# Designing an antibody Fv against a Mycobacterium porin

Target, Mycobacterium porin: MKMIGRAAIWAAAVTVGLAATSGVRASAEDYLYVHTESARTRCSIGTHDVLCVSQTLELPVGFGNNAAEVDDTGKLQYLGVGMVGDPDRDIVLHYGQTYHLQGWTVLPTDHGTRFTNDRTGHGMFVSVHGIYSF

Starting Fv, each chain numbered sequentially: VH: EVQLVQSGAEVKKPGSSVKVSCKASGGTFSDFAFSWVRQAPGQGLEWMGGYDLVLGTANYAQKFQGRVTITADESTSTAYMELSSLRSEDTAVYYCARHDYVDSRGHWRLLNYLEYWGQGTLVTVSS VL: DIQMTQSPSSLSASVGDRVTITCRASQSIDNKLNWYQQKPGKAPKLLIYDASKLQSGVPSRFSGSGSGTDFTLTISSLQPEDFATYYCQQTYSKSFTFGQGTKLEIK

Backbone model:
């Protein structure tokens, strides 16, 4: 199949090819969506980056910016993002529990959430009061 | 085809307010952000503020904070800028301009540049 | 607010010349800088975004460079339609700021 509808692009072609094409369609599959216990911060977690949005996130930069993104090298940037998907299907991050998601260690607390890439040790800390990368 | 069509020129007295409209066509109105930029005669460009319909947020330049209100009406696909307590220094051409979002890696990401501009609205403040 | 200072305020050049215009920010803005062209009586037109990325439909004689505080717009071989006023704009802060403009005139 040369091209398939974007939503259905991988649909039928994909049994053996499904295991292989499932791996190939990784960008849709690569993101897990989570939100904090308060639901004020929602994040997408991929194998190479974590992006968090919040309606209450005070960012130091940029018109329209509502989000912070860190890659697996610790590069932090701010951007405007309309995050997709149904928040009711998110993994809920309960304070004080450690999660291992997509190769990131995620530690949510009532003071903020720490994302650490398991391979590189780089990451970010996200709170409504500030964001830093490491 | 993308079009931003602004309301017509206005003459205002000092101390009054002006509300400029910007009717947008092309694409889905609620998928965009809009900026307002003014230019006094013979002067440079001055960003006044903007409204992001995806995020539902407004931001204003510090110089205009407290005097400018930027809103949008989704039912008419129209962005608005209202400037109060007008002075002669507010005589300028007022432009609306549109920011797009793009689908990048499964997220909508804001483009922080202004590709589409309205024709401009001259507001003259004189007694 | 972040101040953007353009240099020069005006310049004269001939068709075929290589022209450079600079823009300096009062603090680091990473690569969050755009360049616009404006002709009299017209709305500005986007040329370059994020310091160095050429907007679709803009001739390749236009290029941008820089990061941090110092940025340059270059026109490699000036054409008659390039006589205009040029503005840089930072998008690093919530309050965008334009430079004061550089008027490029025919010599």
């Amino acid at each position: 199949m040369k091209m398939i509808g974007r939503a259905a692009i991988w649909a039928a072609a994909v049994t053996v090819g499904l295991a292989a094409t499932s791996g190939v369609r990784a960008s849709a599959e690569d993101y897990l969506y989570v939100h904090t216990e308060s639901a004020r911060t929602r994040c997408s977690i991929g194998t190479h980056d974590v992006l968090c949005v919040s309606q209450t996130l005070e960012l130091p930069v940029g018109f329209g910016n509502n989000a912070a993104e860190v890659d697996d090298t610790g590069k932090l940037q701010y951007l405007g993002v309309g995050m997709v998907g149904d928040p009711d299907r998110d993994i809920v991050l309960h304070y004080g529990q450690t999660y291992h998601l997509q190769g990131w260690t995620v530690l949510p607390t009532d003071h903020g959430t720490r994302f650490t890439n398991d391979r590189t040790g780089h990451g970010m800390f996200v709170s409504v009061h500030g964001i830093y990368s490491f | 085809e993308v079009q931003l069509v602004q309301s017509g020129a206005e003459v205002k007295k000092p101390g009054s307010s002006v509300k400029v409209s910007c009717k947008a066509s092309g694409g889905t109105f609620s998928d965009f952000a809009f900026s307002w930029v003014r230019q006094a005669p013979g002067q440079g460009l001055e960003w006044m503020g903007g409204y992001d319909l995806v995020l539902g947020t407004a931001n204003y330049a510090q110089k205009f904070q407290g005097r400018v209100t930027i809103t949008a009406d989704e039912s008419t696909s129209t962005a608005y800028m209202e400037l109060s307590s007008l002075r002669s220094e507010d005589t300028a051409v007022y432009y609306c301009a549109r920011h797009d979002y793009v689908d990048s890696r499964g997220h909508w990401r804001l483009l922080n540049y202004l590709e589409y501009w309205g024709q401009g609205t001259l507001v003259t403040v004189s007694s | 607010d972040i101040q953007m200072t353009q240099s020069p305020s005006s310049l004269s050049a001939s068709v075929g010349d290589r022209v450079t215009i600079t823009c300096r920010a009062s603090q680091s803005i990473d690569n969050k800088l755009n360049w616009y062209q404006q002709k009299p009586g017209k709305a500005p037109k986007l040329l370059i975004y994020d310091a160095s990325k050429l907007q679709s439909g803009v001739p390749s004689r236009f290029s941008g460079s820089g990061s941090g505080t110092d940025f340059t717009l270059t026109i490699s071989s000036l054409q008659p339609e390039d006589f205009a006023t040029y503005y840089c704009q930072q998008t690093y802060s919530k309050s965008f700021t334009f430079g004061q403009g550089t008027k490029l005139e025919i010599k």

All structures and binding effects here are computed, not measured.

## The CDR-H3 contacts

Problem: What do VH R105S and W108F in CDR-H3 do alongside VL T91I in CDR-L3?

Solution: The variant scores level with the start, which remains the current lead. VH 105 trades a salt bridge with target D49 for a backbone hydrogen bond to target Y31, perhaps an even exchange. VH 108 keeps its backbone bond to target G82, and VL 91 loses only a marginal contact.

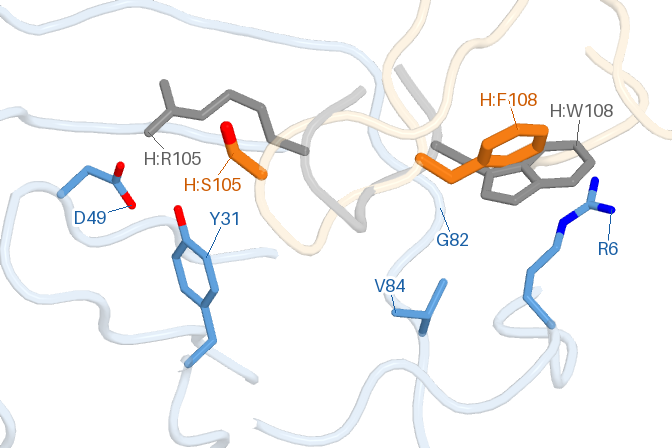
VH W108F and R105S near target Y31, D49 and G82, with old side chains gray, new ones orange and target residues blue. Each close-up shows one of several predicted models, with close polar atoms joined by dashes; the discussion ignores those that don't recur across predictions.

## Around target F63

Problem: How do VH D52V and G56D in CDR-H2 fare with VH R109V?

Solution: They outperform the start in silico and become the current lead. VH D52 only grazed target F63, whereas valine packs against it, plausibly suiting the ring better than a charge. VH 109 loosens its contact with target L79, and VH 56 makes no lasting contact. The pose also shifts, so credit cannot be assigned.

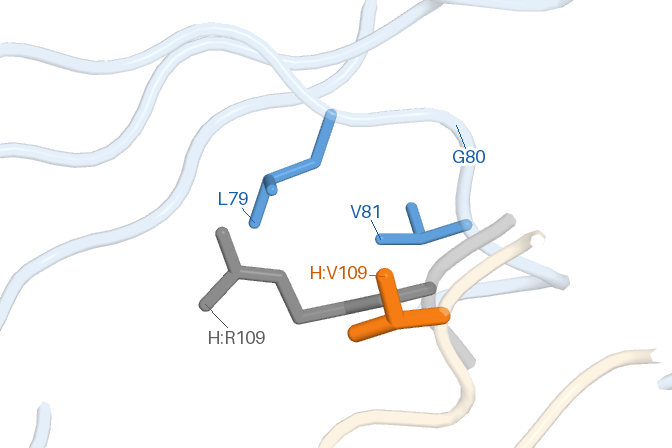
VH R109V near target L79, G80 and V81, with the old binder overlaid on the new pose.

Problem: What follows from VH V52G and N59T with VL S93A?

Solution: The modelled interaction gets weaker. All three original residues engage target F63, the VH pair by packing and VL S93 through its backbone. The variant cannot be placed reliably, so lost packing is only a possible cause.

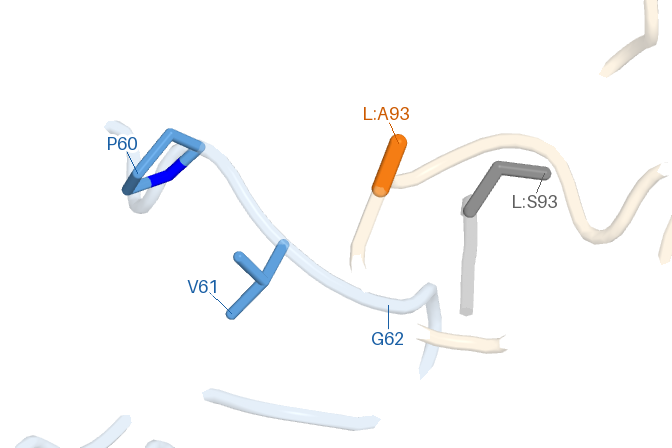
VL S93A near target P60, V61 and G62.

Problem: How does the model treat VH Y51F, L53V and D100E?

Solution: This trial scores below the current lead. VH 51 skims target F63 either way, and the other two positions make no stable contact. The pose moves, but the contacts do not explain the decline.

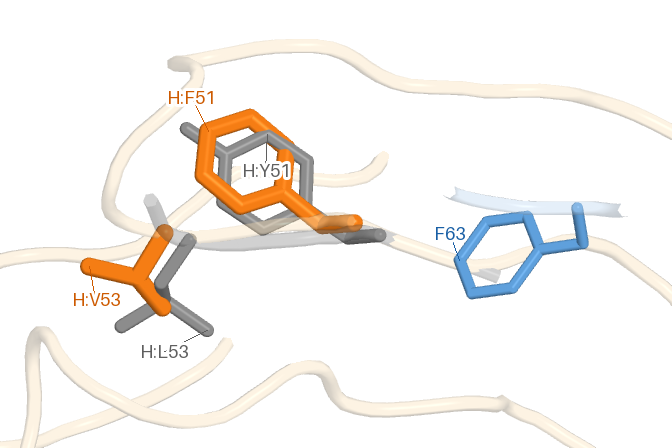
VH Y51F and L53V with target F63.

Problem: What about VH V52I and N59G with VL Y92R?

Solution: The variant is less likely to bind, by the model. Isoleucine reaches target F63 and G64, but VH 59 and VH H99 stop packing against that ring. VL 92 keeps its backbone bond to target G62 while losing target V61. The lost packing may outweigh the gain.

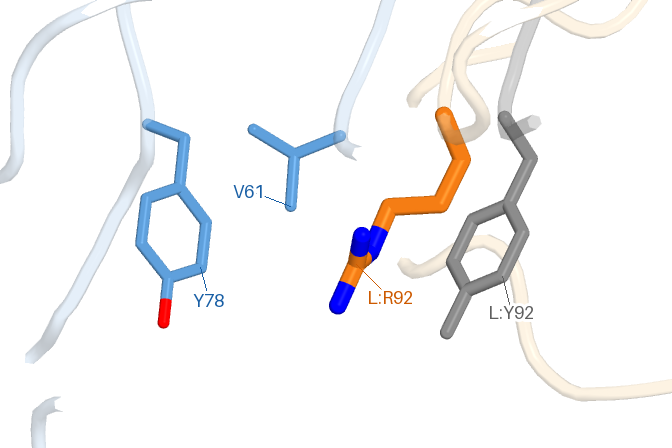
VL Y92R near target V61 and Y78.

Problem: What happens with VH N59V and R98D plus VL S93T?

Solution: Predicted binding is about unchanged, and the current lead stays. Valine preserves VH 59's packing against target F63, while VH 98 has no settled contact. VL 93 loses its backbone bond to target F63, possibly offset by new contacts there from VH L110 and N112.

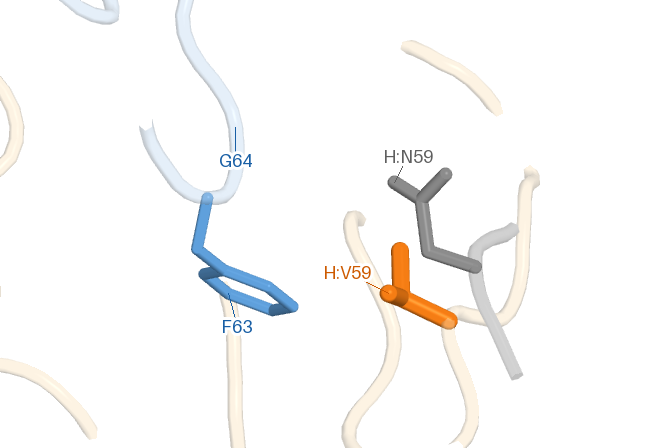
VH N59V beside target F63 and G64.

## The CDR-H3 tip and CDR-H2 edge

Problem: Where do VH H107Y and W108N leave the design?

Solution: The modelled interaction gets stronger, and both mutations join the current lead. Histidine lay against target Y31 and L51. In a shifted pose, the larger tyrosine contacts target Y33, S44, L51, V81 and V84 and hydrogen-bonds to that serine. VH 108 retains its backbone bond to target G82. Broader packing may explain the gain, though the mutations are untested separately here.

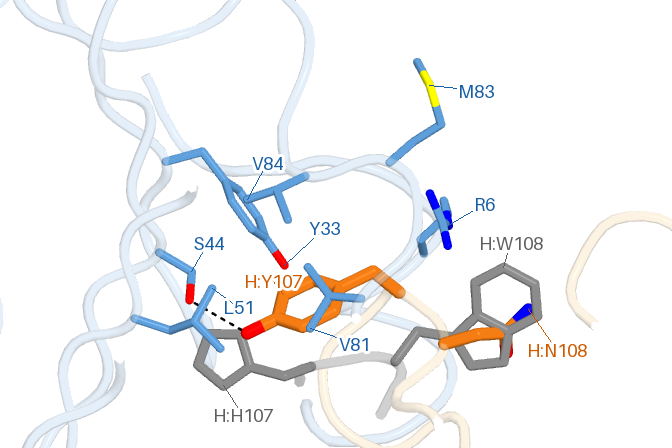
VH H107Y and W108N near target Y33, S44, L51 and V81, with the old binder overlaid on the new pose.

Problem: What is the effect of VH L55S with VH L110N?

Solution: The pair scores far below the current lead, with no dependable pose. VH L55 had rested against target G64 and N66, while VH L110 both packed against target G80 and bonded to its backbone. Smaller, polar replacements may cover these exposed glycines poorly.

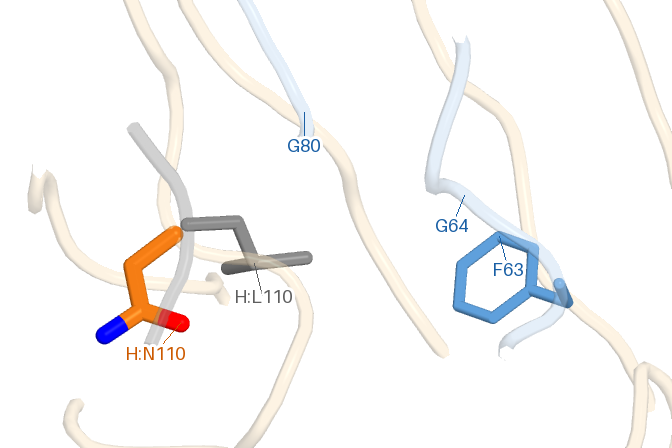
VH L110N near target F63, G64 and G80.

Problem: How do VH N108Y and E115Q, both in CDR-H3, compare?

Solution: They underperform in silico. The backbone bond from VH 108 to target G82 survives a shift in pose, and VH 115 has no steady partner either way. The contacts offer no clear cause.

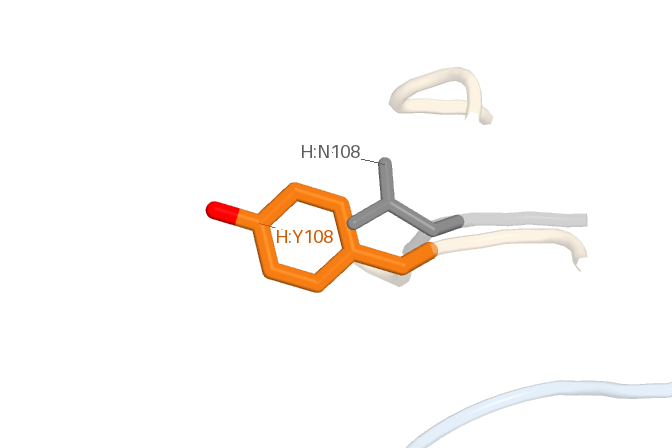
VH N108Y, with no target residue close enough to draw.

Problem: What if VH V52I accompanies VH L110N?

Solution: The design is much less likely to bind, by the model. The original residues pack against target F63 and G80 respectively, but their replacements cannot be confidently located. Both trials containing VH L110N drop steeply, which implicates it without isolating it.

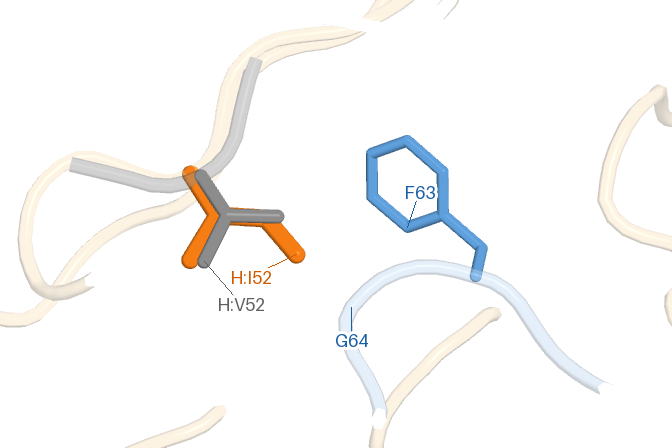
VH V52I near target F63 and G64, with the variant overlaid on the earlier pose.

Problem: What comes of VH L55D and R105G?

Solution: The variant scores far above the current lead and replaces it. VH 55 exchanges packing for a hydrogen bond to target N66, whose amide suits a carboxylate. VH 105 gives up packing on target Y31, a backbone bond to target Y33 and a salt bridge with target E69. Glycine may let the loop resettle, since VH G106 now bonds to target Y33 and VH L110 regains target G64. Either mutation could drive the gain.

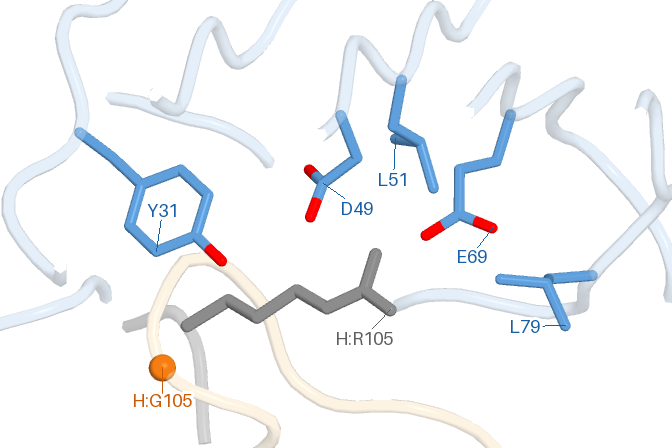
VH R105G near target Y31, D49 and E69.

## The strands around target L51

Problem: How does VH S30L in CDR-H1 fare with VH Y107K?

Solution: The modelled interaction weakens. Tyrosine packed against target S44, L51 and V81 and hydrogen-bonded to target E69. Lysine forms salt bridges with target D49 and E69 but packs only against target L51, and VH G106 loses its bond. VH 30 makes no lasting contact, suggesting that charge pairing cannot replace the ring's coverage.

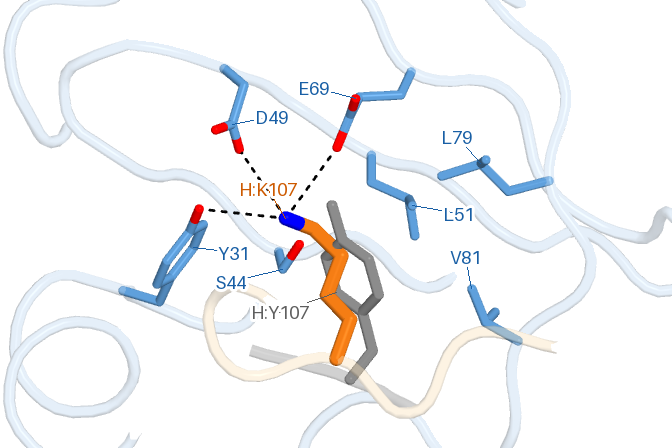
VH Y107K among target D49, L51, E69 and V81.

Problem: What do VH D31E and Y107H do?

Solution: Together they underperform the current lead in silico. Of tyrosine's partners, histidine keeps only target L51, and the VH G106 bond again disappears. With VH 31 making no stable contact, reduced packing is the likelier cause.

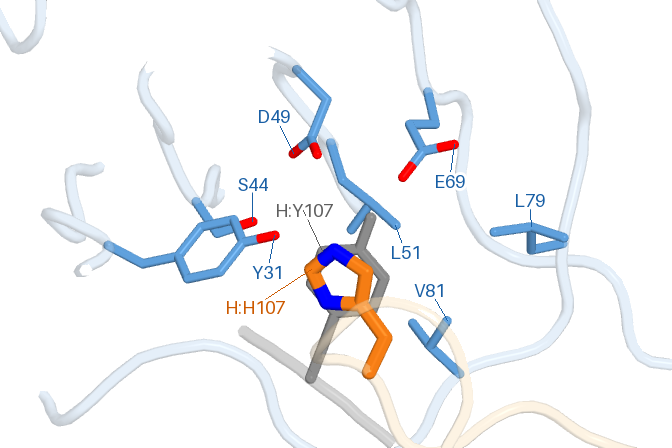
VH Y107H near target S44, L51 and V81.

## Across the VH and VL contacts

Problem: What results from VH Y107I with VL F96L?

Solution: The model finds little difference, so the current lead is kept. Isoleucine packs against target Y33, V81 and V84 in a shifted pose, and leucine maintains VL 96's contact with target F63. Nonpolar bulk can apparently stand in for these rings.

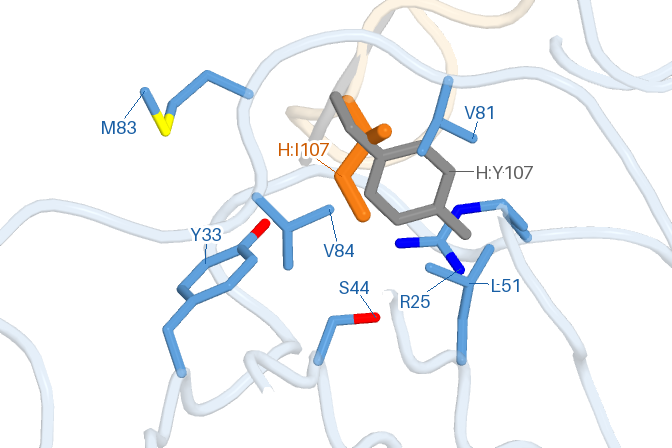
VH Y107I near target Y33, V81 and V84, with the old binder overlaid on the new pose.

Problem: How about VH F29M and D55E?

Solution: This trial scores about level and is not carried forward. The longer glutamate keeps the hydrogen bond to target N66 and adds packing there, while VH N59 loses target F63. VH 29 has no regular partner. Either acid seems acceptable at VH 55.

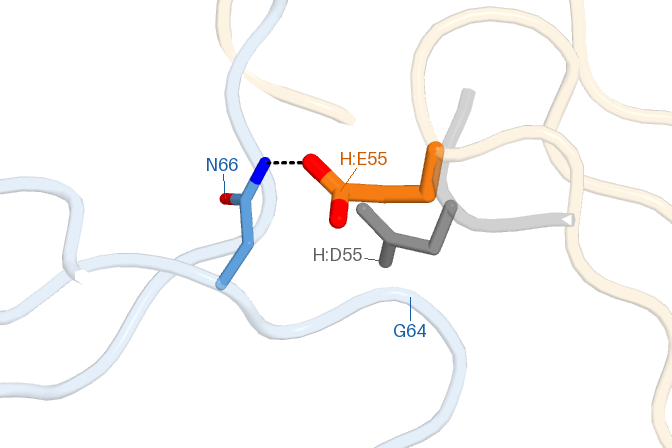
VH D55E beside target G64 and N66.

Problem: What happens when VH Y107K is paired with VL F96D?

Solution: Binding becomes far less likely, by the model. Lysine again trades packing for salt bridges with target D49 and E69, while aspartate scarcely reaches target F63, where phenylalanine had packed. The drop exceeds that of the earlier lysine trial, suggesting an added cost from placing charge by the ring.

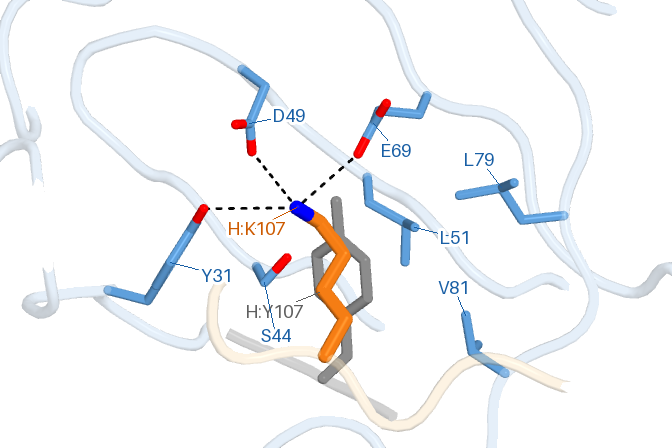
VH Y107K near target D49, L51 and E69.

## The whole interface

The best design carries VH D52V, L55D, G56D, R105G, H107Y, W108N and R109V. It scores far above the start, with a confidently predicted interface.

Final sequence: VH: EVQLVQSGAEVKKPGSSVKVSCKASGGTFSDFAFSWVRQAPGQGLEWMGGYVLVDDTANYAQKFQGRVTITADESTSTAYMELSSLRSEDTAVYYCARHDYVDSGGYNVLLNYLEYWGQGTLVTVSS VL: DIQMTQSPSSLSASVGDRVTITCRASQSIDNKLNWYQQKPGKAPKLLIYDASKLQSGVPSRFSGSGSGTDFTLTISSLQPEDFATYYCQQTYSKSFTFGQGTKLEIK

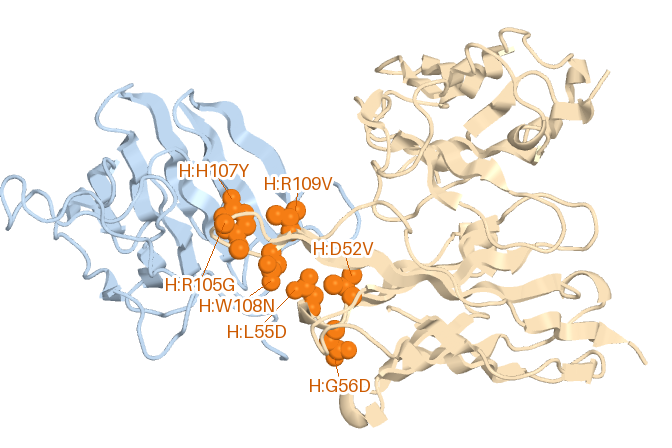
The final complex, with the target pale blue, the binder pale orange and mutated side chains as orange spheres.

The predictions favor surrounding target F63 with VH W47, V52, N59 and H99 and a nonpolar residue at VL 96. They favor broad packing at VH 107, as tyrosine or possibly isoleucine provides, and an acid at VH 55 facing target N66, together with glycine at VH 105. Backbone bonds tie VH N108, VH L110 and VL Y92 to target G82, G80 and G62 respectively.

Judging from combined mutations, the model disfavors asparagine at VH 110, aspartate at VL 96, lysine or histidine at VH 107, and thinning the packing around target F63.